User: The target is a PEPxxWA-CTERM sorting domain-containing protein from Caulobacterales: MKLRTSILAGGLALLLAGPALADITVLPGTAPGALDPVTLDAGPLDFFIDGTVGPSNTALTFTGAENLSVQGQKIVAATGTFNFLLFSLVNPTLTFTGAEFNLNAAANGTTSIFAYDQFGNGFGGVYALKAAGNNFFNVAAANGQHIQSIVVMSSAALDDIAQIRLGGVQALVPEPATWAMMILGFGGVGGLVRLRRRVQALA

The starting design is a 76-residue minibinder: LEEIKAKLREVKDALPEYTFTRLRTRDEAERSGRPLDDDELKREYKRKFDASQARHDELIPQLLAAREEDERRRRQ

Where do they meet?

Advisor: The binder's two helices lie across target strands bearing F48, F84, F114, Y116, V126 and M153, and reach loop residues D46 and F47. The surface is largely hydrophobic. All structures and outcomes here are computational predictions, not assay results.

User: Binder R31, in helix 1, has no steady target contact. What's the verdict on R31F?

Advisor: Unfavourable, with weaker predicted binding. The candidate has no reliable pose, so contacts can't explain why. The starting design remains the parent sequence, the best so far, on which each substitution is made.

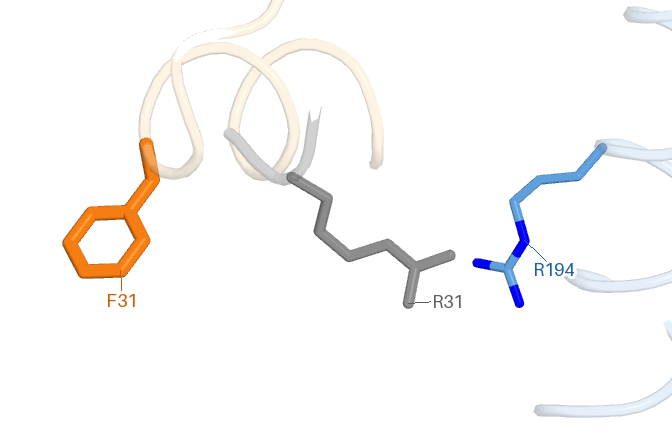
R31F near target R194, with the old side chain gray, the new one orange and target residues blue. Each close-up shows one of several predicted models, with close polar atoms joined by dashes; the text goes by what most predictions agree on, which may be fewer bonds.

User: R34, in the binder's loop, also lacks a steady partner. Is predicted binding lower or higher after R34L?

Advisor: Neither; essentially the same. This candidate's placement on the target is uncertain, and R34 stays.

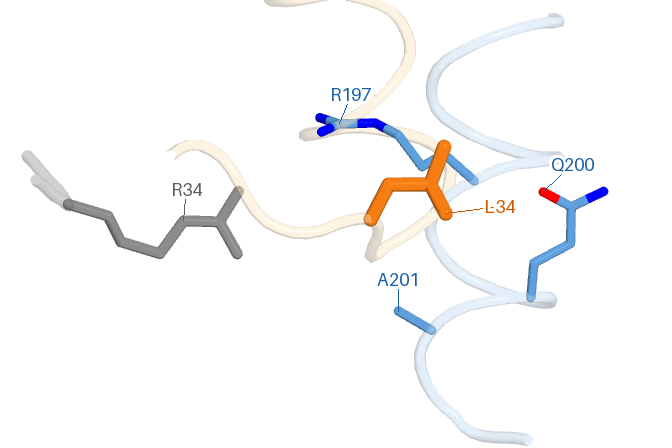
R34L with target R197, Q200 and A201.

User: Binder R67, in helix 2, only grazes target V126. Does R67A strengthen the binder's hold?

Advisor: Yes, it greatly strengthens predicted binding and joins the parent sequence. A67 has no steady contact here, but the binder shifts: its P16 meets target F84, and its K12 stops packing against target Y116. Removing a long, charged side chain may let the helices settle better on a hydrophobic surface.

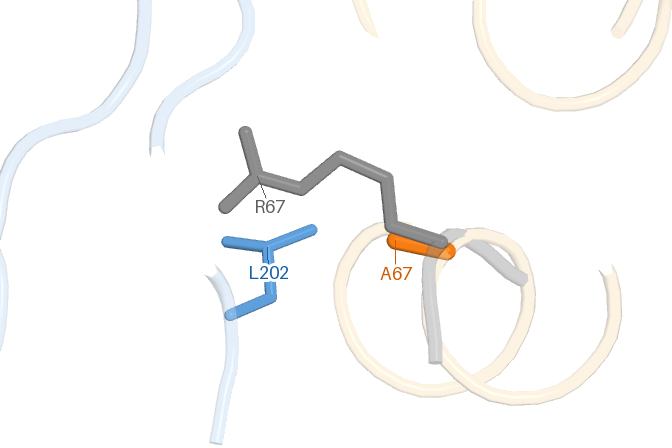
R67A with target L202.

User: Binder R22, in helix 1, lies against target F48, with a salt bridge to D50 and a hydrogen bond to T61. Is R22M expected to increase affinity?

Advisor: Yes, a large increase is expected, and R22M is carried forward. M22 nestles against target F47 and F48, while a shift in pose returns binder K12 to target Y116. Flexible, nonpolar methionine probably suits these aromatic rings well enough to outweigh the lost polar bonds.

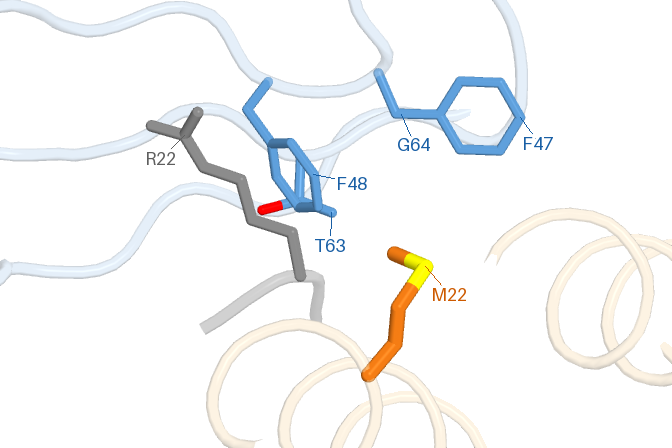
R22M with target F47, F48, T63 and G64.

User: A14, in binder helix 1, makes no lasting contact. Does the binder bind better with A14V?

Advisor: No, about the same in the prediction, so A14 stays. Valine finds no partner either, and contacts elsewhere are both gained and lost.

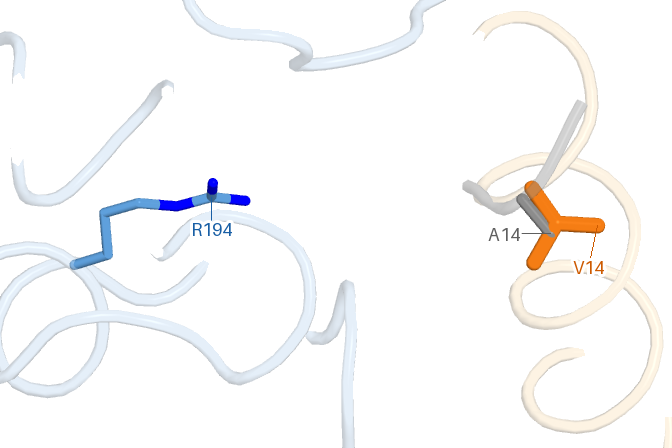
A14V with target R194.

User: Binder R24, in helix 1, doesn't consistently touch the target. What's the verdict on R24W?

Advisor: Unfavourable, with weaker modelled binding. W24 gains no steady contact, and the binder moves, parting its K12 from target Y116 and its F20 from target L86. The cost of the bulky ring therefore seems indirect.

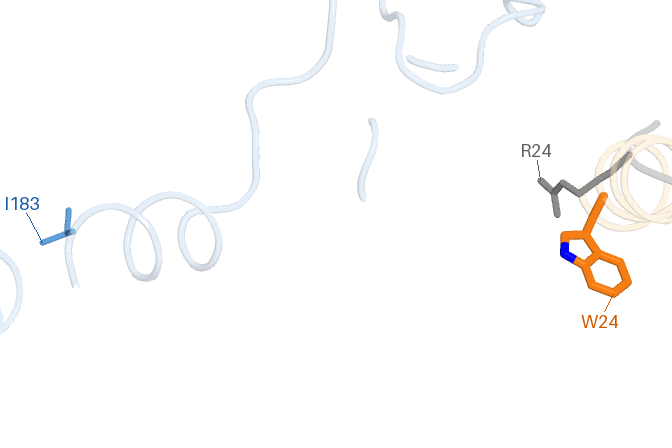
R24W with target I183.

User: Binder P16, in helix 1, rests on target Y116. Is computed binding lower or higher after P16A?

Advisor: Neither; essentially the same, so P16 remains. Alanine still touches target Y116, suggesting that this contact doesn't require the proline ring.

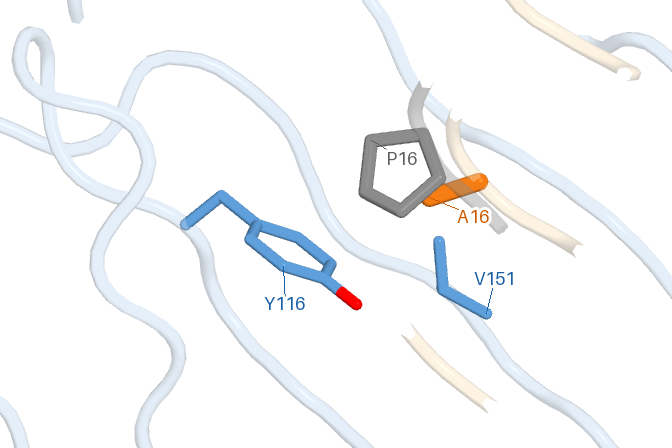
P16A with target Y116 and V151.

User: Binder K42, in helix 2, forms a salt bridge with target D46 and leans on F47. Does K42Y strengthen the hold?

Advisor: No, predicted binding gets much weaker. Y42 keeps neither contact, and the pose changes. Lysine probably fits because it offers both a positive tip for the aspartate and a hydrocarbon stem for the ring.

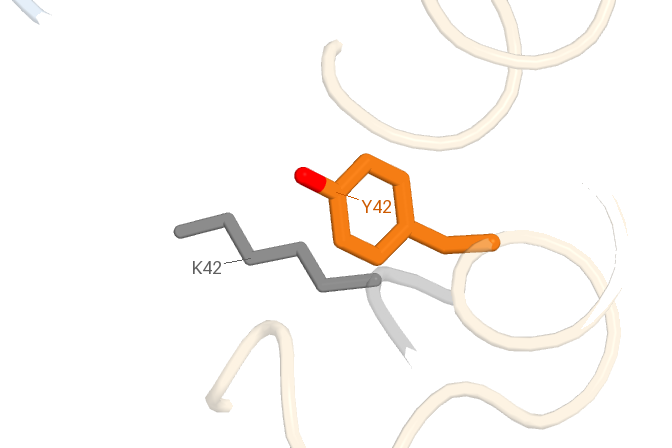
K42Y, with no target residue near enough to draw.

User: Binder E17, in helix 1, has no regular target partner. Is E17D expected to increase affinity?

Advisor: No; no change is expected, and E17 stays. Aspartate keeps the charge and likewise stays off the target. Binder R26 loses a salt bridge to target D46, at little apparent cost.

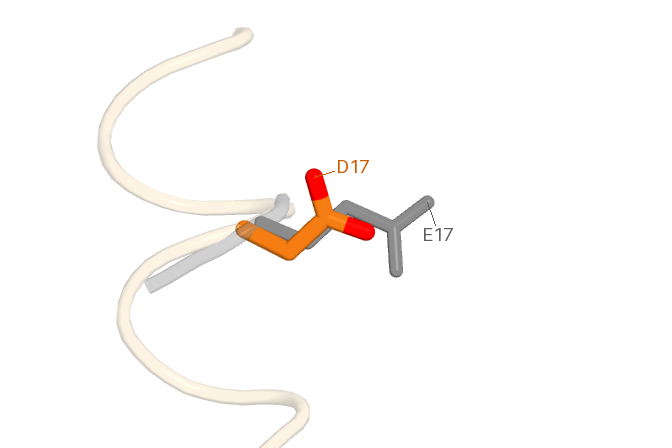
E17D, with no target residue within drawing range.

User: Binder L63, in helix 2, sits against target L14. Does the binder bind better with L63Y?

Advisor: No, it is predicted to bind far worse. Y63 meets target V126 instead, and the binder repositions. A larger, rigid ring with a polar hydroxyl may fit this aliphatic patch poorly.

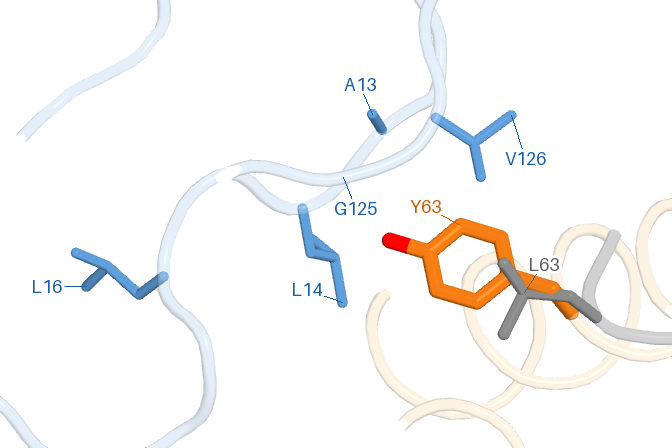
L63Y with target L14, L16 and V126.

User: Binder I60, in helix 2, touches target V126. What's the verdict on I60W?

Advisor: Strongly unfavourable, with much weaker predicted binding. No dependable pose emerges, so crowding by the large indole ring is only a guess.

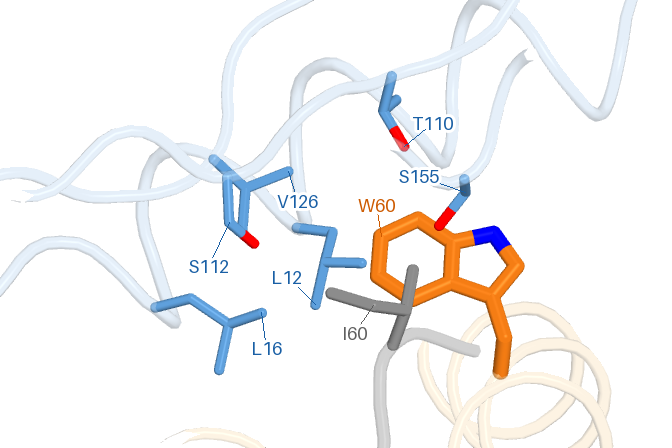
I60W with target T110, S112, V126 and S155.

User: Back to binder L63 and its contact with target L14: is predicted binding lower or higher after L63M?

Advisor: Lower, although M63 keeps target L14 and adds V126. Since tyrosine also falls short, leucine's compact, branched shape may matter beyond its hydrophobicity. The parent sequence keeps L63.

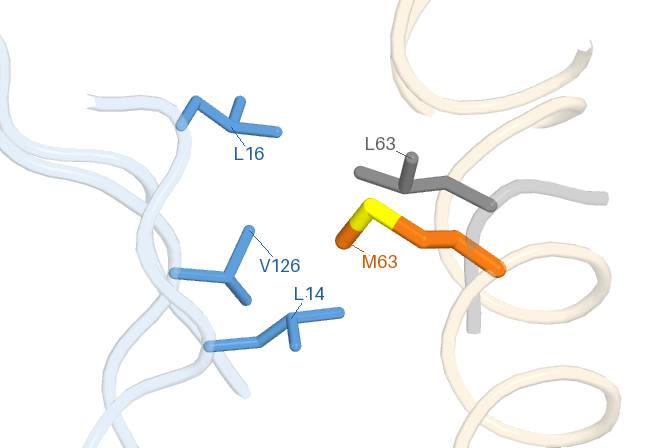
L63M with target L14, L16 and V126.

User: Binder Q53, in helix 2, contacts target M153 and hydrogen-bonds to the S154 backbone. Does Q53Y strengthen the hold?

Advisor: No, modelled binding stays roughly where it was, and Q53 remains. Y53 keeps the backbone bond and adds a hydrogen bond to target N83, but binder F49 loses target M153. Gains and losses may cancel.

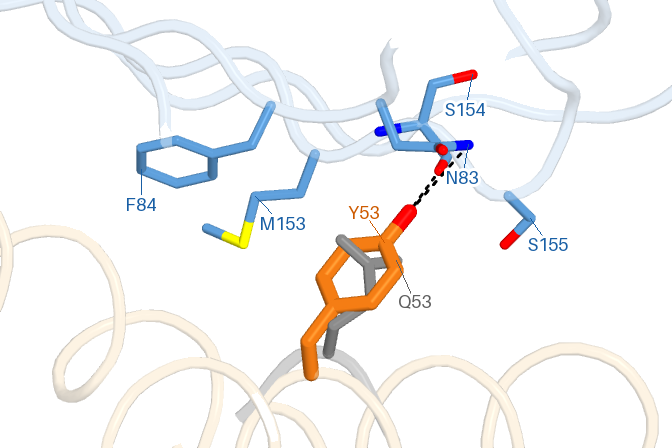
Q53Y with target N83, M153 and S154.

User: Binder K12, in helix 1, touches target L16, F114, Y116 and G122, with a backbone hydrogen bond to Y116. Is K12M expected to increase affinity?

Advisor: Yes, an increase is expected, and K12M enters the parent sequence. M12 keeps the backbone bond and settles among target S112, F114, V151 and M153, while binder D13 gains hydrogen bonding to target Y116. Methionine can probably enter this mostly nonpolar patch without lysine's penalty for burying a charge.

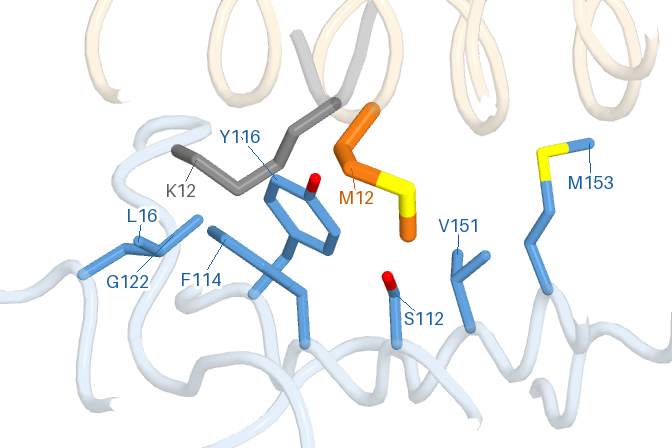
K12M with target S112, F114, Y116, V151 and M153.

User: Binder L23, in helix 1, presses against target F48. Does the binder bind better with L23P?

Advisor: No, far worse in the prediction. P23 loses that contact, the pose moves, and binder M12 leaves target S112 and V151. Proline lacks the backbone NH used in helical hydrogen bonding, so it probably distorts the helix here.

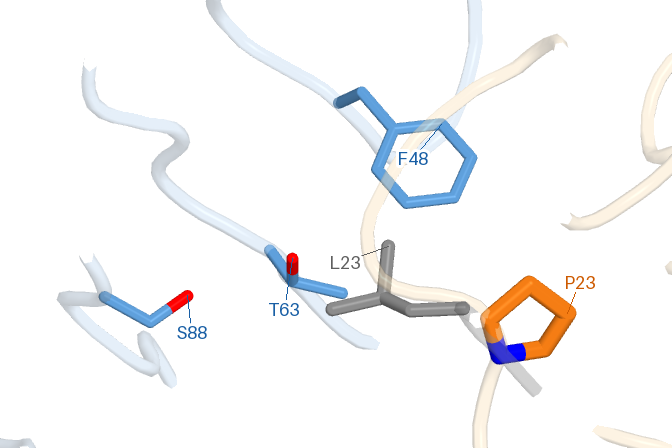
L23P with target F48, T63 and S88.

User: Binder L64, in helix 2, just brushes target I7 and T110. What's the verdict on L64Y?

Advisor: Neutral. Predicted binding is unchanged, so L64 stays. Y64 lies against target L8, L14, T110 and V126, and the contacts don't explain why this fuller packing brings no gain.

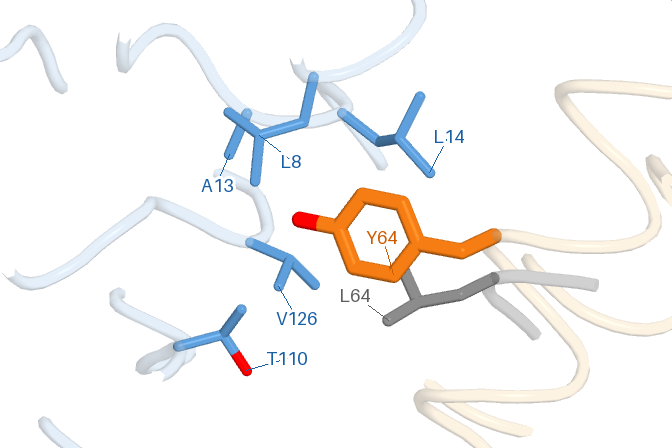
L64Y with target L8, L14, T110 and V126.

User: Binder D38, in helix 2, has no steady contact in the parent sequence. Is computed binding lower or higher after D38E?

Advisor: Neither; essentially the same, and D38 remains. E38 puts its negative charge near target D46, but any repulsion appears minor.

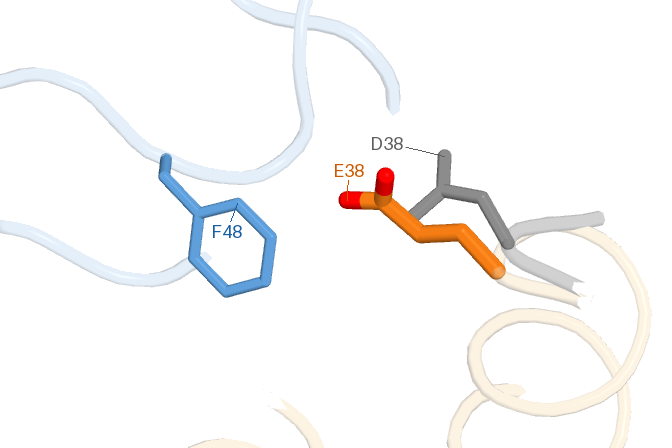
D38E with target F48.

User: Binder L8, in helix 1, rests against target L16. Does L8W strengthen the hold?

Advisor: No, predicted binding stays about level, so L8 is kept. W8 hydrogen-bonds to target S112 and covers F114, G125 and V126. However, the pose adjusts, and binder Q53 and H56 lose their bonds to the target backbone, possibly offsetting the gain.

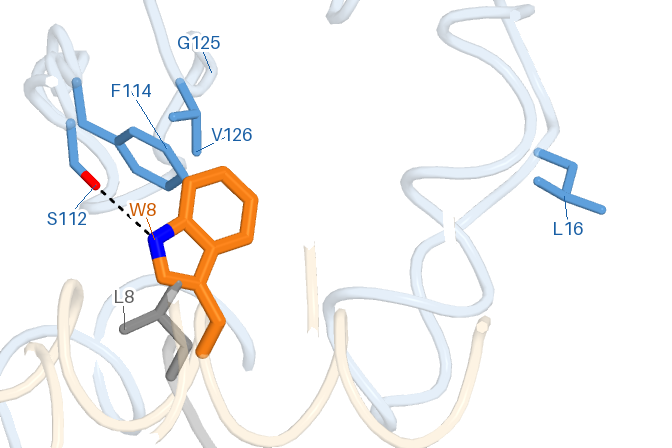
L8W with target L16, S112, F114, G125 and V126.

User: Which candidate ranks best overall?

Advisor: The one combining R67A, R22M and K12M, which has a confidently modelled interface and is predicted to bind far better than the start: LEEIKAKLREVMDALPEYTFTMLRTRDEAERSGRPLDDDELKREYKRKFDASQARHDELIPQLLAAAEEDERRRRQ

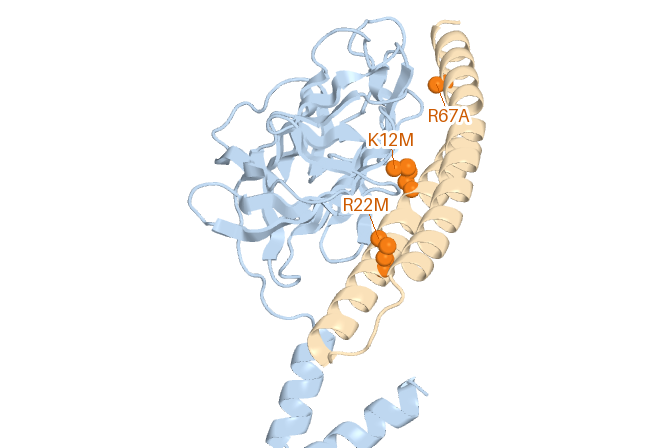
The final complex, with the target pale blue, the binder pale orange and the side chains changed by K12M, R22M and R67A as orange spheres.

User: What does this target want from a binder?

Advisor: The predictions favour well-fitted nonpolar side chains along its hydrophobic strands. On helix 1, that means methionine at 12 for target F114, V151 and M153, and methionine at 22 and leucine at 23 for target F48. Binder L15, P16, T19 and F20 cover the stretch between, around target F84 and L86.

On helix 2, they favour lysine at 42 for target D46 and F47, branched aliphatic residues at 60 and 63 for target V126 and L14, and a small alanine at 67, which touches target L14 in the final model. Binder Y45 and F49 add aromatic packing, and H56 and D57 add hydrogen bonds, though no candidate tests those positions.

The predictions argue against proline at 23, tyrosine at 42, methionine at 63, and large rings at 24, 31, 60 or 63. Aromatics at 8, 53 and 64 are tolerated, but their new contacts bring no predicted gain in binding.